The target was a tetratricopeptide repeat-containing protein from Alicyclobacillus. Its binding site was a broad surface formed by several helices and their connecting loops, bordered by short strands near the N terminus.

Target sequence: MPANITNQTTSANVAGKAPSVSSNGHGGLIVGGEAYGGQDNLAKYEKAADAHPSDAHAQIQAGISAYVNGDMQKAIRYYKKAISDDPKNVIPYNNLGNVYYRGLKQPKEALQYYQKATQVDPSYGFGWLNLGLCELDLGDKSAAKAAFQQGLSKVSKSDPLYKSFQDNLKKLS

Starting sequence of the 69-residue, three-helix minibinder: MKFTLEEQLEQLKSFAELVVKYKDKLSPEEKVDQGILIKQKVEDIVEEFGEESKEKALEAIEPAIKELQ

In silico complex, binder last:
Amino acid sequence: MPANITNQTTSANVAGKAPSVSSNGHGGLIVGGEAYGGQDNLAKYEKAADAHPSDAHAQIQAGISAYVNGDMQKAIRYYKKAISDDPKNVIPYNNLGNVYYRGLKQPKEALQYYQKATQVDPSYGFGWLNLGLCELDLGDKSAAKAAFQQGLSKVSKSDPLYKSFQDNLKKLS
Amino acid sequence: MKFTLEEQLEQLKSFAELVVKYKDKLSPEEKVDQGILIKQKVEDIVEEFGEESKEKALEAIEPAIKELQ
């Protein structure tokens, strides 16, 4: 099995020197992600989330830290808790889609979460983009086209996502 | 669907540029979420095309990462 270069291998970061463009595996590739990477940071966010079980934001932060650290099962548990705390917050639905699609390489399982994100907040343009890209990866061009068309209708022409939807639709014509 | 290395590098670059255009509309957590996706795409490219592709992937997103920091 090729080496897993996720946060699970972060102990190798001692070889780093000059700051790279966030290539060290601790979330340093991610703006603000250094605050989430590493076991000390995960423990901090878990402690806050566990102390505040009805605080959806605290659960989301713990889920992000778990994901940055490569712990997909913890990320799922915290994002699902965030949904229980605030079922109308689109972010944990979208993030569950990302965990399944990108983290676990399970695009079929991810669909339900991206679909839920678009139902919870149809104006959240990244929800439609992620849904369409996931459907395209699964080979369902018709569903992908429908998702990009919905995204195009839900964002203003000045939204940077408008062009992204247009470009994706053009590739599918 | 299989994409070439060059096609995947362009997809990565385009997504990173989209995140830059969106940066002032993103909460701190949303910025981290989009950054996770950029990182994961770099890792996916390296997994499929080997370690030699990593420098090209990082180069493709370097302007976006500089702008986001």

All structures and effects described here were computational predictions, and none was confirmed by experiment.

In the starting complex, binder helix 2 ran across the site from target His57 and Gln61 to Arg102 and Lys105. Helix 1 covered target Phe126, Pro160 and Leu161, and helix 3 rested on target Leu29 and Val31. Each mutant was built on and compared with the reference, meaning the best design up to that point. All substitutions were in the binder.

In the Ile36Met mutant, predicted recognition of the target was improved over the starting design. Ile36, in helix 2, had touched target Ile30, Tyr67 and Val68, and methionine kept only Tyr67 and Val68. Elsewhere, binder Leu37 gained contact with target Arg102, and binder Leu58 with target His26. A flexible, unbranched side chain may have let the helix settle more comfortably on this hydrophobic patch. The mutant became the reference.

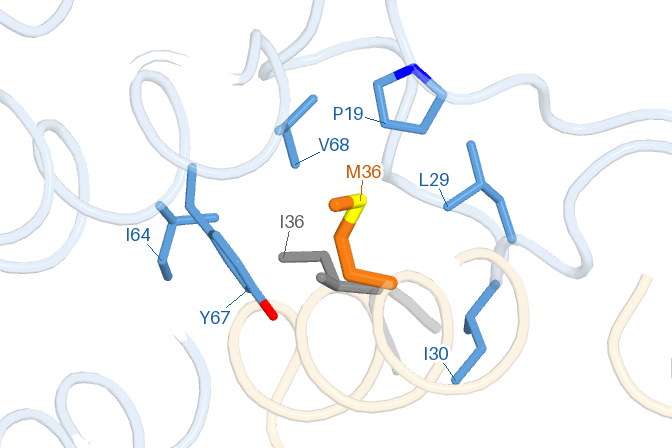
Ile36Met beside target Ile30, Tyr67 and Val68, with the old side chain gray, the new one orange and target residues blue. These views use one predicted model apiece and draw its polar contacts as dashes; the text counts only contacts that most of the models share.

Next to the reference, the Gln34Trp/Leu58His mutant was predicted to bind far worse. In helix 2, tryptophan kept the contact of Gln34 with target Phe126 and extended to Pro160 and Leu161. In helix 3, position 58 exchanged target His26 for Leu29. The binder adopted a different pose, possibly because the indole crowded a patch already occupied by helix 1, although the substitutions were not separated. Neither was kept.

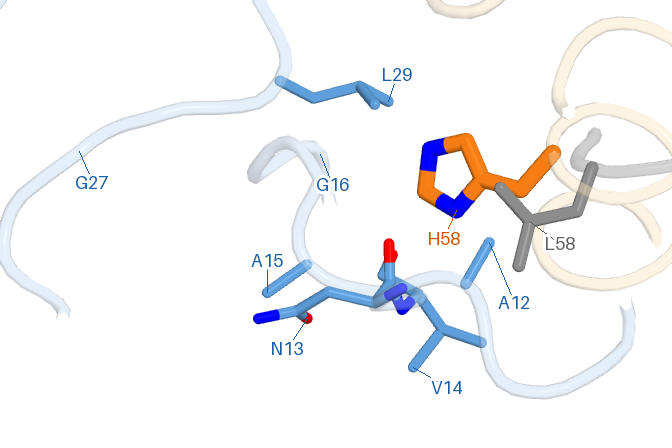
Leu58His with target Gly27, Leu29 and the Ala12 to Gly16 segment.

Met36Ile with Gln40Pro likely made the design a much looser binder than the reference. Isoleucine still lay against target Tyr67 and Val68. Gln40 had touched target Tyr67 and Arg102 and hydrogen-bonded to the tyrosine, whereas proline retained only Arg102. The pose shifted, and binder Glu29 lost its hydrogen bond to target Gln61. Proline, lacking a backbone amide hydrogen, probably distorted helix 2 and added to the cost of removing methionine. The reference was retained.

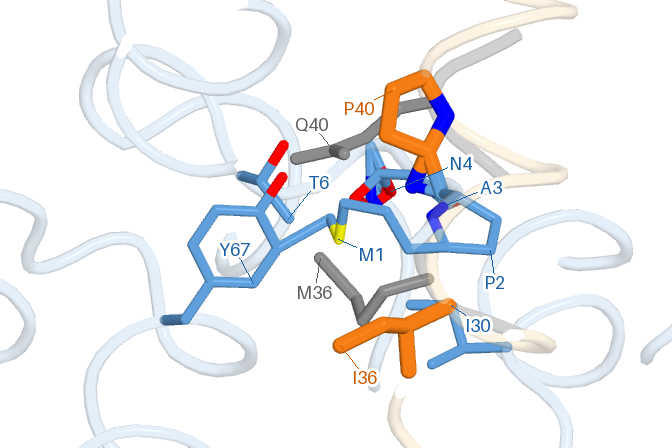
Met36Ile and Gln40Pro with target Ile30, Tyr67 and N-terminal residues.

For Asp33Trp with Asp44Trp, both in helix 2, the computed change in binding was an increase. Trp33 preserved the aspartate's hydrogen bond to target Asn95 and added packing against Ile64, Tyr67 and Ile91. Trp44 gave up salt bridges to target Arg102 and Lys105, instead lying against those residues and Tyr101 and hydrogen-bonding to the Arg102 backbone. In the shifted pose, binder Glu29 also bonded to target Tyr36, and binder Ile65 reached target Val21 and Ser22. Greater surface burial plausibly helped, but neither tryptophan could be credited alone. Both were carried forward.

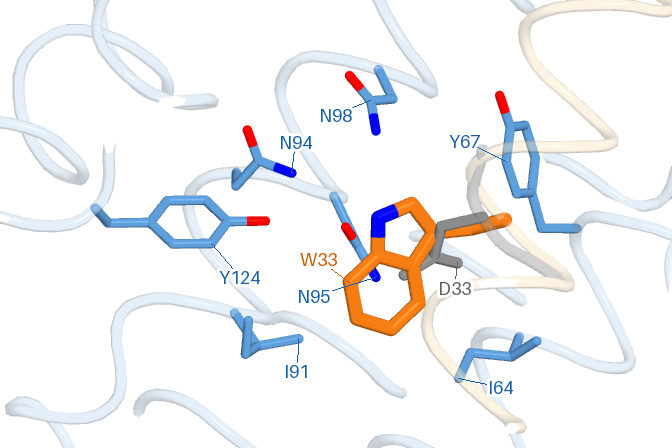
Asp33Trp among target Ile64, Tyr67, Ile91 and Asn95.

In the Leu37Trp/Trp44Ile mutant, the binder's modelled hold on the target was essentially unchanged. Position 37 stayed on target Arg102, traded Asn98 for Leu133 and gained a hydrogen bond to Asn130. Ile44 touched only target Arg102, losing Tyr101, Lys105 and the backbone hydrogen bond. A gain at one point on helix 2 may have offset a loss at the other. The pair was not adopted.

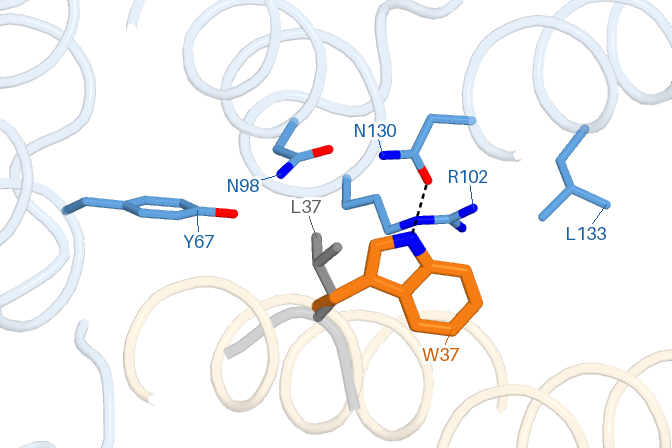
Leu37Trp near target Asn98, Arg102, Asn130 and Leu133.

When Glu29Trp and Lys39Asp were assessed together, the binder was predicted to underperform the reference by a wide margin. Early in helix 2, Glu29 had hydrogen-bonded to target Tyr36, His57 and Gln61, while Lys39 had rested on target Leu29 and Val31. The mutant could not be placed reliably, so its contacts were unknown. Tryptophan cannot accept hydrogen bonds as a carboxylate does, and aspartate lacks the long aliphatic stem of lysine, so either change could have been responsible. Both were dropped.

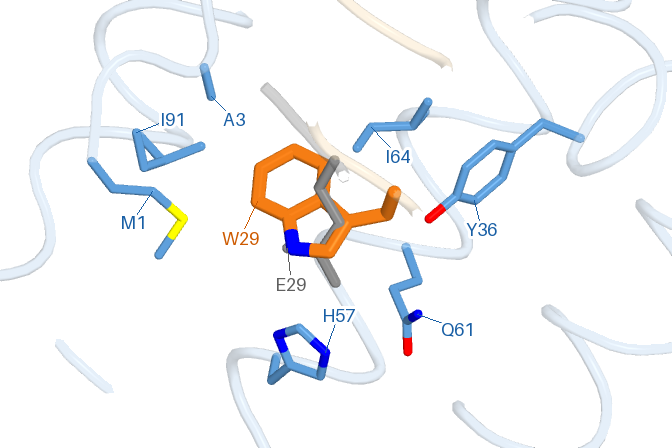
Glu29Trp with target Tyr36, His57, Gln61 and Ile64.

In the Leu18Met/Glu30Gln mutant, computed recognition of the target was far poorer than in the reference. Leu18 had seated helix 1 on target Phe126, Pro160 and Leu161, whereas Glu30 in helix 2 had only grazed target Ile91 and Tyr124. No dependable pose emerged. The patch may have preferred the branched shape of leucine, but the contacts did not explain so large an effect from such conservative changes. The reference stood.

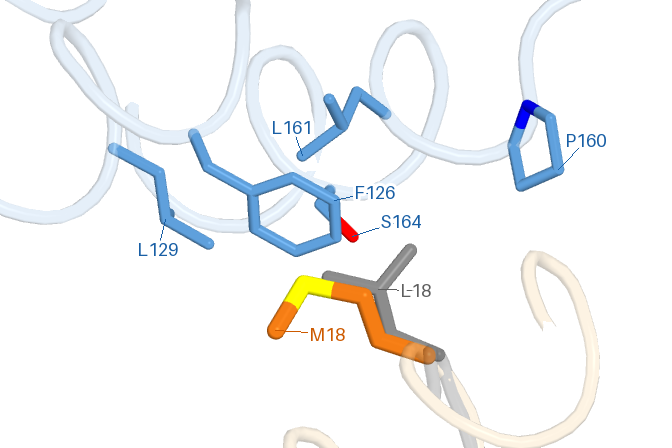
Leu18Met, superimposed on the earlier design's pose, beside target Phe126, Pro160 and Leu161.

Compared with the reference, the Glu43Leu/Gln69Glu mutant was expected to bind much worse. Position 43 in helix 2 made no persistent target contact with either side chain, while the C-terminal residue 69 lost its contact with target Ser22. As the pose shifted, binder Glu29 lost its hydrogen bonds to target Tyr36 and Gln61, and binder Trp33 moved from target Ile91 to Asn98. Extra negative charge at the terminus may have contributed. Neither substitution was retained.

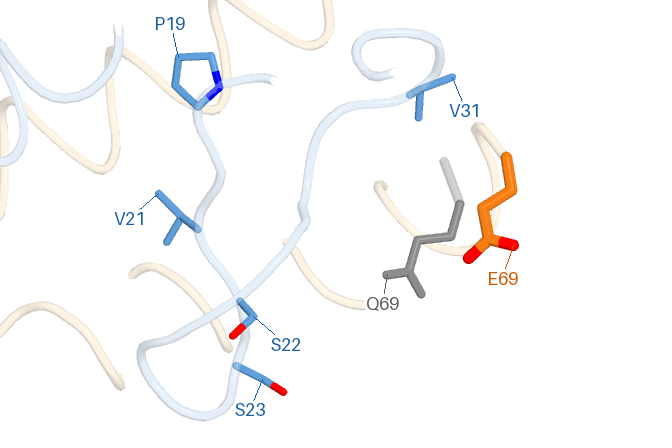
Gln69Glu near target Val21, Ser22, Ser23 and Val31.

Gln69Asp alone likely produced a far looser binder than the reference. Aspartate left target Ser22 and merely brushed Val31. Binder Glu29 again lost its bonds to target Tyr36 and Gln61, and binder Trp33 exchanged target Ile91 for Tyr79. Together with the preceding mutant, this suggested that an acidic side chain suited the terminus poorly, although how the effect reached helix 2 was unclear. Gln69 was kept.

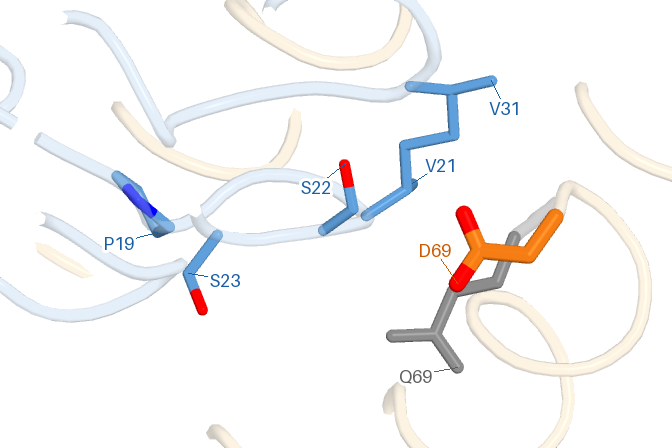
Gln69Asp alongside target Val21, Ser22 and Val31.

For Gln40Tyr, the predicted change in binding was a decrease. The ring kept the glutamine's contacts with target Tyr67 and Arg102 and added Met72 and Gly103, but the hydrogen bond to Tyr67 disappeared. The pose shifted, drawing binder Leu58 off target Leu29 and binder Ile65 off target Val21 and Ser22. The added bulk apparently did not repay the lost polar contact and helix 3 packing, and Gln40 remained.

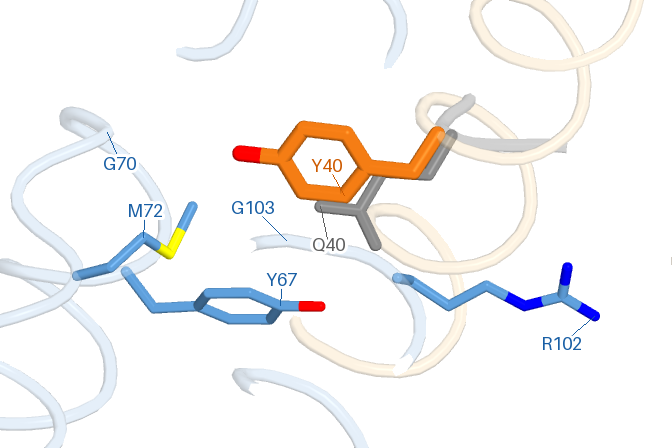
Gln40Tyr among target Tyr67, Met72, Arg102 and Gly103.

In the Phe15Tyr/Trp44Leu mutant, the binder's computed hold on the target was much weaker. Phe15 in helix 1 had lain against target Leu129, but tyrosine only skimmed that residue and Phe126. Leu44 scarcely reached target Arg102 and Lys105 and lost Tyr101 and the backbone hydrogen bond. The pose moved, and binder Glu29 lost its bond to target Tyr36. Looser packing at either substituted position could have accounted for the result. The pair was set aside.

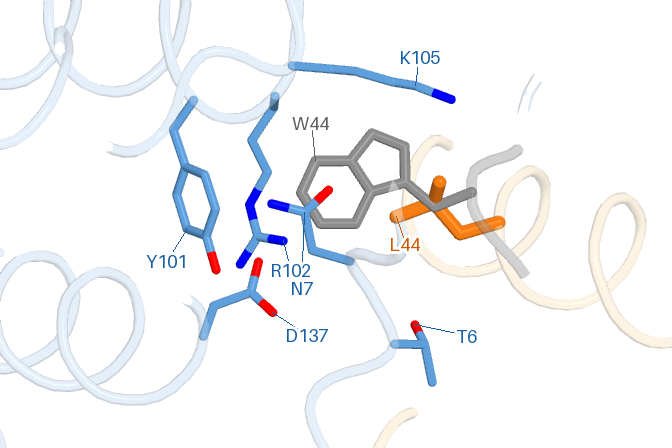
Trp44Leu beside target Tyr101, Arg102 and Lys105.

On assessment of Glu29Leu with Gly35Phe, the binder fell far short of the reference in predicted binding. Its position on the target could not be modelled with confidence. Leucine had no polar group to replace the bonds from Glu29 to target Tyr36, His57 and Gln61. Gly35, also in helix 2, had lightly touched target Val21 and Val31, where a phenyl ring may not have fitted. Neither change was carried forward.

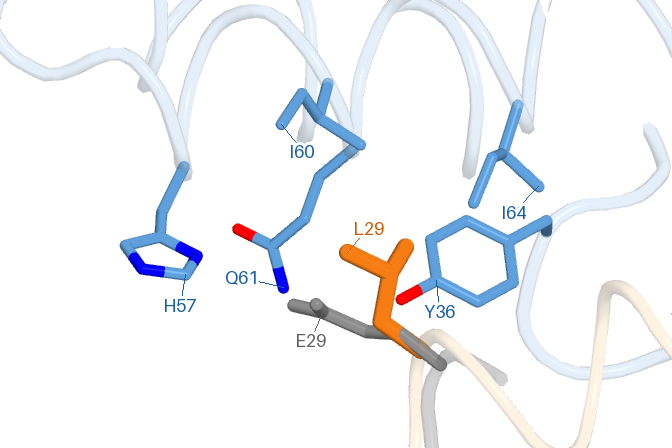
Glu29Leu with target Tyr36, His57, Ile60, Gln61 and Ile64.

In the Gln8Arg/Trp33Val mutant, predicted recognition of the target was improved over the reference. Gln8 in helix 1 had lacked a stable partner, whereas arginine formed a salt bridge with target Asp137. Val33 stayed against target Ile64 and Asn95 but gave up Tyr67, Ile91 and the hydrogen bond to Asn95. The new charge pair may have outweighed these losses, or the smaller side chain may itself have fitted well. This mutant became the reference.

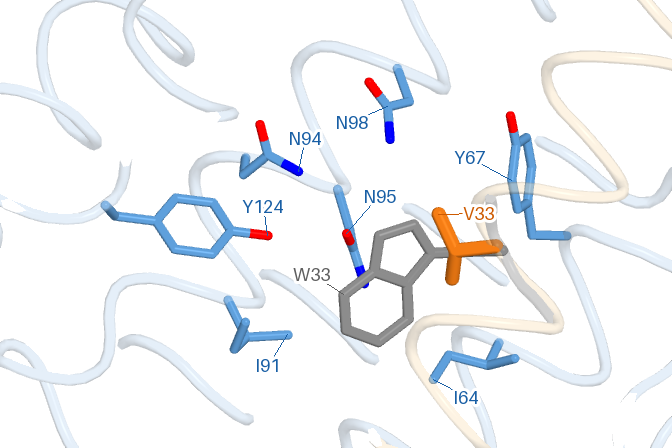
Trp33Val among target Ile64, Tyr67, Ile91 and Asn95.

Next to this reference, the Glu29Lys/Lys39Ile mutant was predicted to bind far worse. No reliable arrangement of the complex was obtained. Lysine reversed the charge at position 29 and removed the acceptor facing target Tyr36, His57 and Gln61, a plausible cause of the decline. The effect of placing a β-branched residue where Lys39 had met target Leu29 and Val31 could not be separated. Both substitutions were discarded.

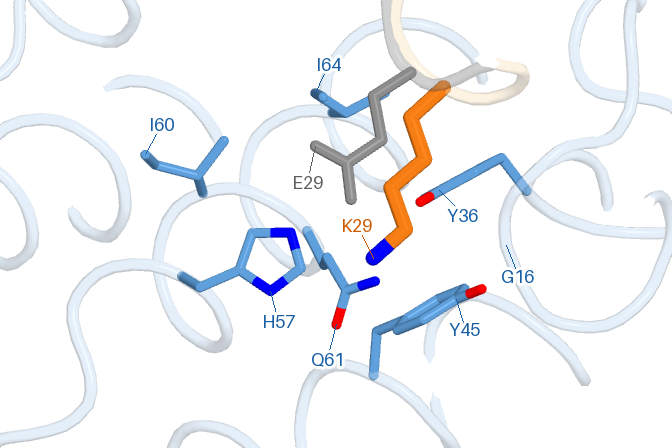
Glu29Lys, superimposed on the earlier design's pose, near target Tyr36, His57 and Gln61.

Glu29Gln with Val32Leu likely made the binder much looser than the reference. Gln29 kept the hydrogen bond to target Tyr36 and the contact with Ile64, but no longer bonded to His57 or Gln61. One turn along helix 2, Val32 had fitted against target Gly32, Tyr36 and Ile64, whereas leucine touched only Tyr36, and the pose shifted. This region seemed to favor a carboxylate, a compact neighbor, or both. The reference was unchanged.

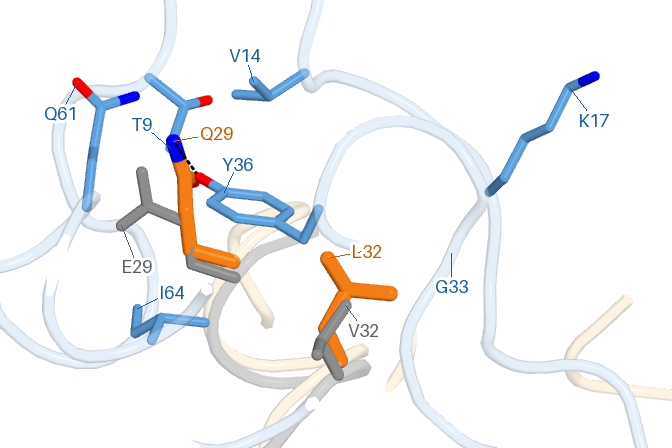
Glu29Gln and Val32Leu with target Gly33, Tyr36, Gln61 and Ile64.

For Arg8Val, the modelled change in binding was a decrease. The salt bridge to target Asp137 was lost, and valine found no lasting contact. Binder Met1 also lost its packing against target Leu136 and Lys141 and its backbone hydrogen bond to Asp137. This single substitution suggested that the long, positive side chain helped secure the binder's N-terminal end. Arg8 was retained.

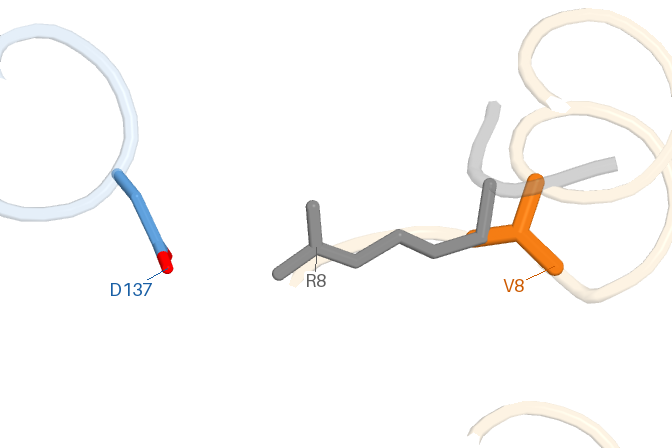
Arg8Val opposite target Asp137.

In the Met36Ala mutant, the binder's predicted hold on the target was weaker. Alanine still touched target Tyr67 but no longer reached Val68, and the pose shifted. Since isoleucine had also ranked below methionine, the position appeared to reward both reach and flexibility. Met36 was kept.

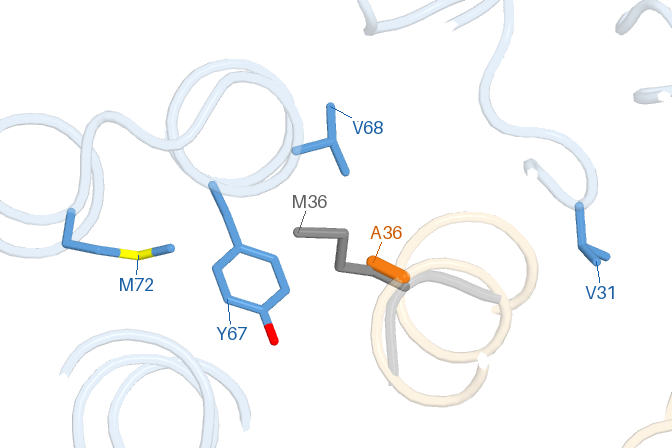
Met36Ala near target Val31, Tyr67, Val68 and Met72.

The best design overall was the Gln8Arg/Trp33Val mutant, which differed from the start by Gln8Arg, Asp33Val, Ile36Met and Asp44Trp. It ranked far above the starting design in predicted binding, and its interface was modelled with confidence.

Final sequence: MKFTLEERLEQLKSFAELVVKYKDKLSPEEKVVQGMLIKQKVEWIVEEFGEESKEKALEAIEPAIKELQ

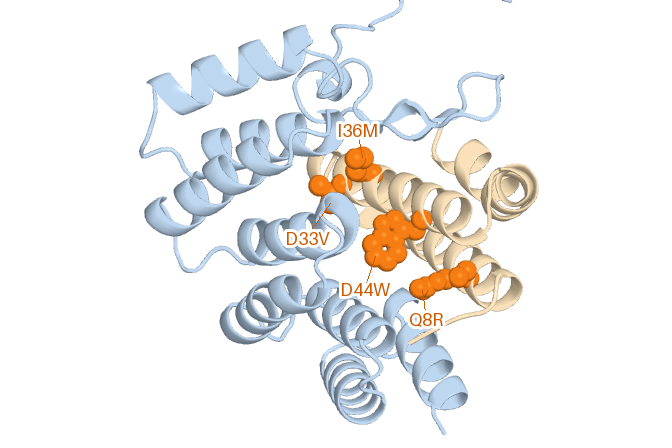
The whole final complex, with the target pale blue, the binder pale orange and side chains differing from the start as orange spheres.

Taken together, the predictions favored a binder whose second helix carried most of the interface. They preferred glutamate at position 29, facing target Tyr36, His57 and Gln61. Every mutant replacing it fared far worse, although each carried a second substitution. Further along, they favored a long, flexible hydrophobic residue at 36 against target Tyr67 and Val68, and a hydrogen-bonding glutamine at 40. The best design also placed compact valines at 32 and 33 against target Ile64, and tryptophan at 44 across target Tyr101, Arg102 and Lys105, though these choices were tested only in pairs.

On the flanks, the predictions favored arginine at binder position 8 opposite target Asp137, and neutral glutamine at 69 beside target Ser22. Binder Phe15, Leu18 and Tyr22 covered the patch formed by target Phe126, Leu129, Pro160 and Leu161, while aliphatic residues of helix 3 covered target Leu29. Single substitutions argued against valine at binder position 8, alanine at 36, tyrosine at 40 and aspartate at 69. Paired substitutions cautioned, less specifically, against proline within helix 2 and large aromatics at 34 or 35. Added bulk did not reliably improve predicted binding, and the favored designs extended the interface while preserving the hydrogen bonds of binder Glu29 and Gln40.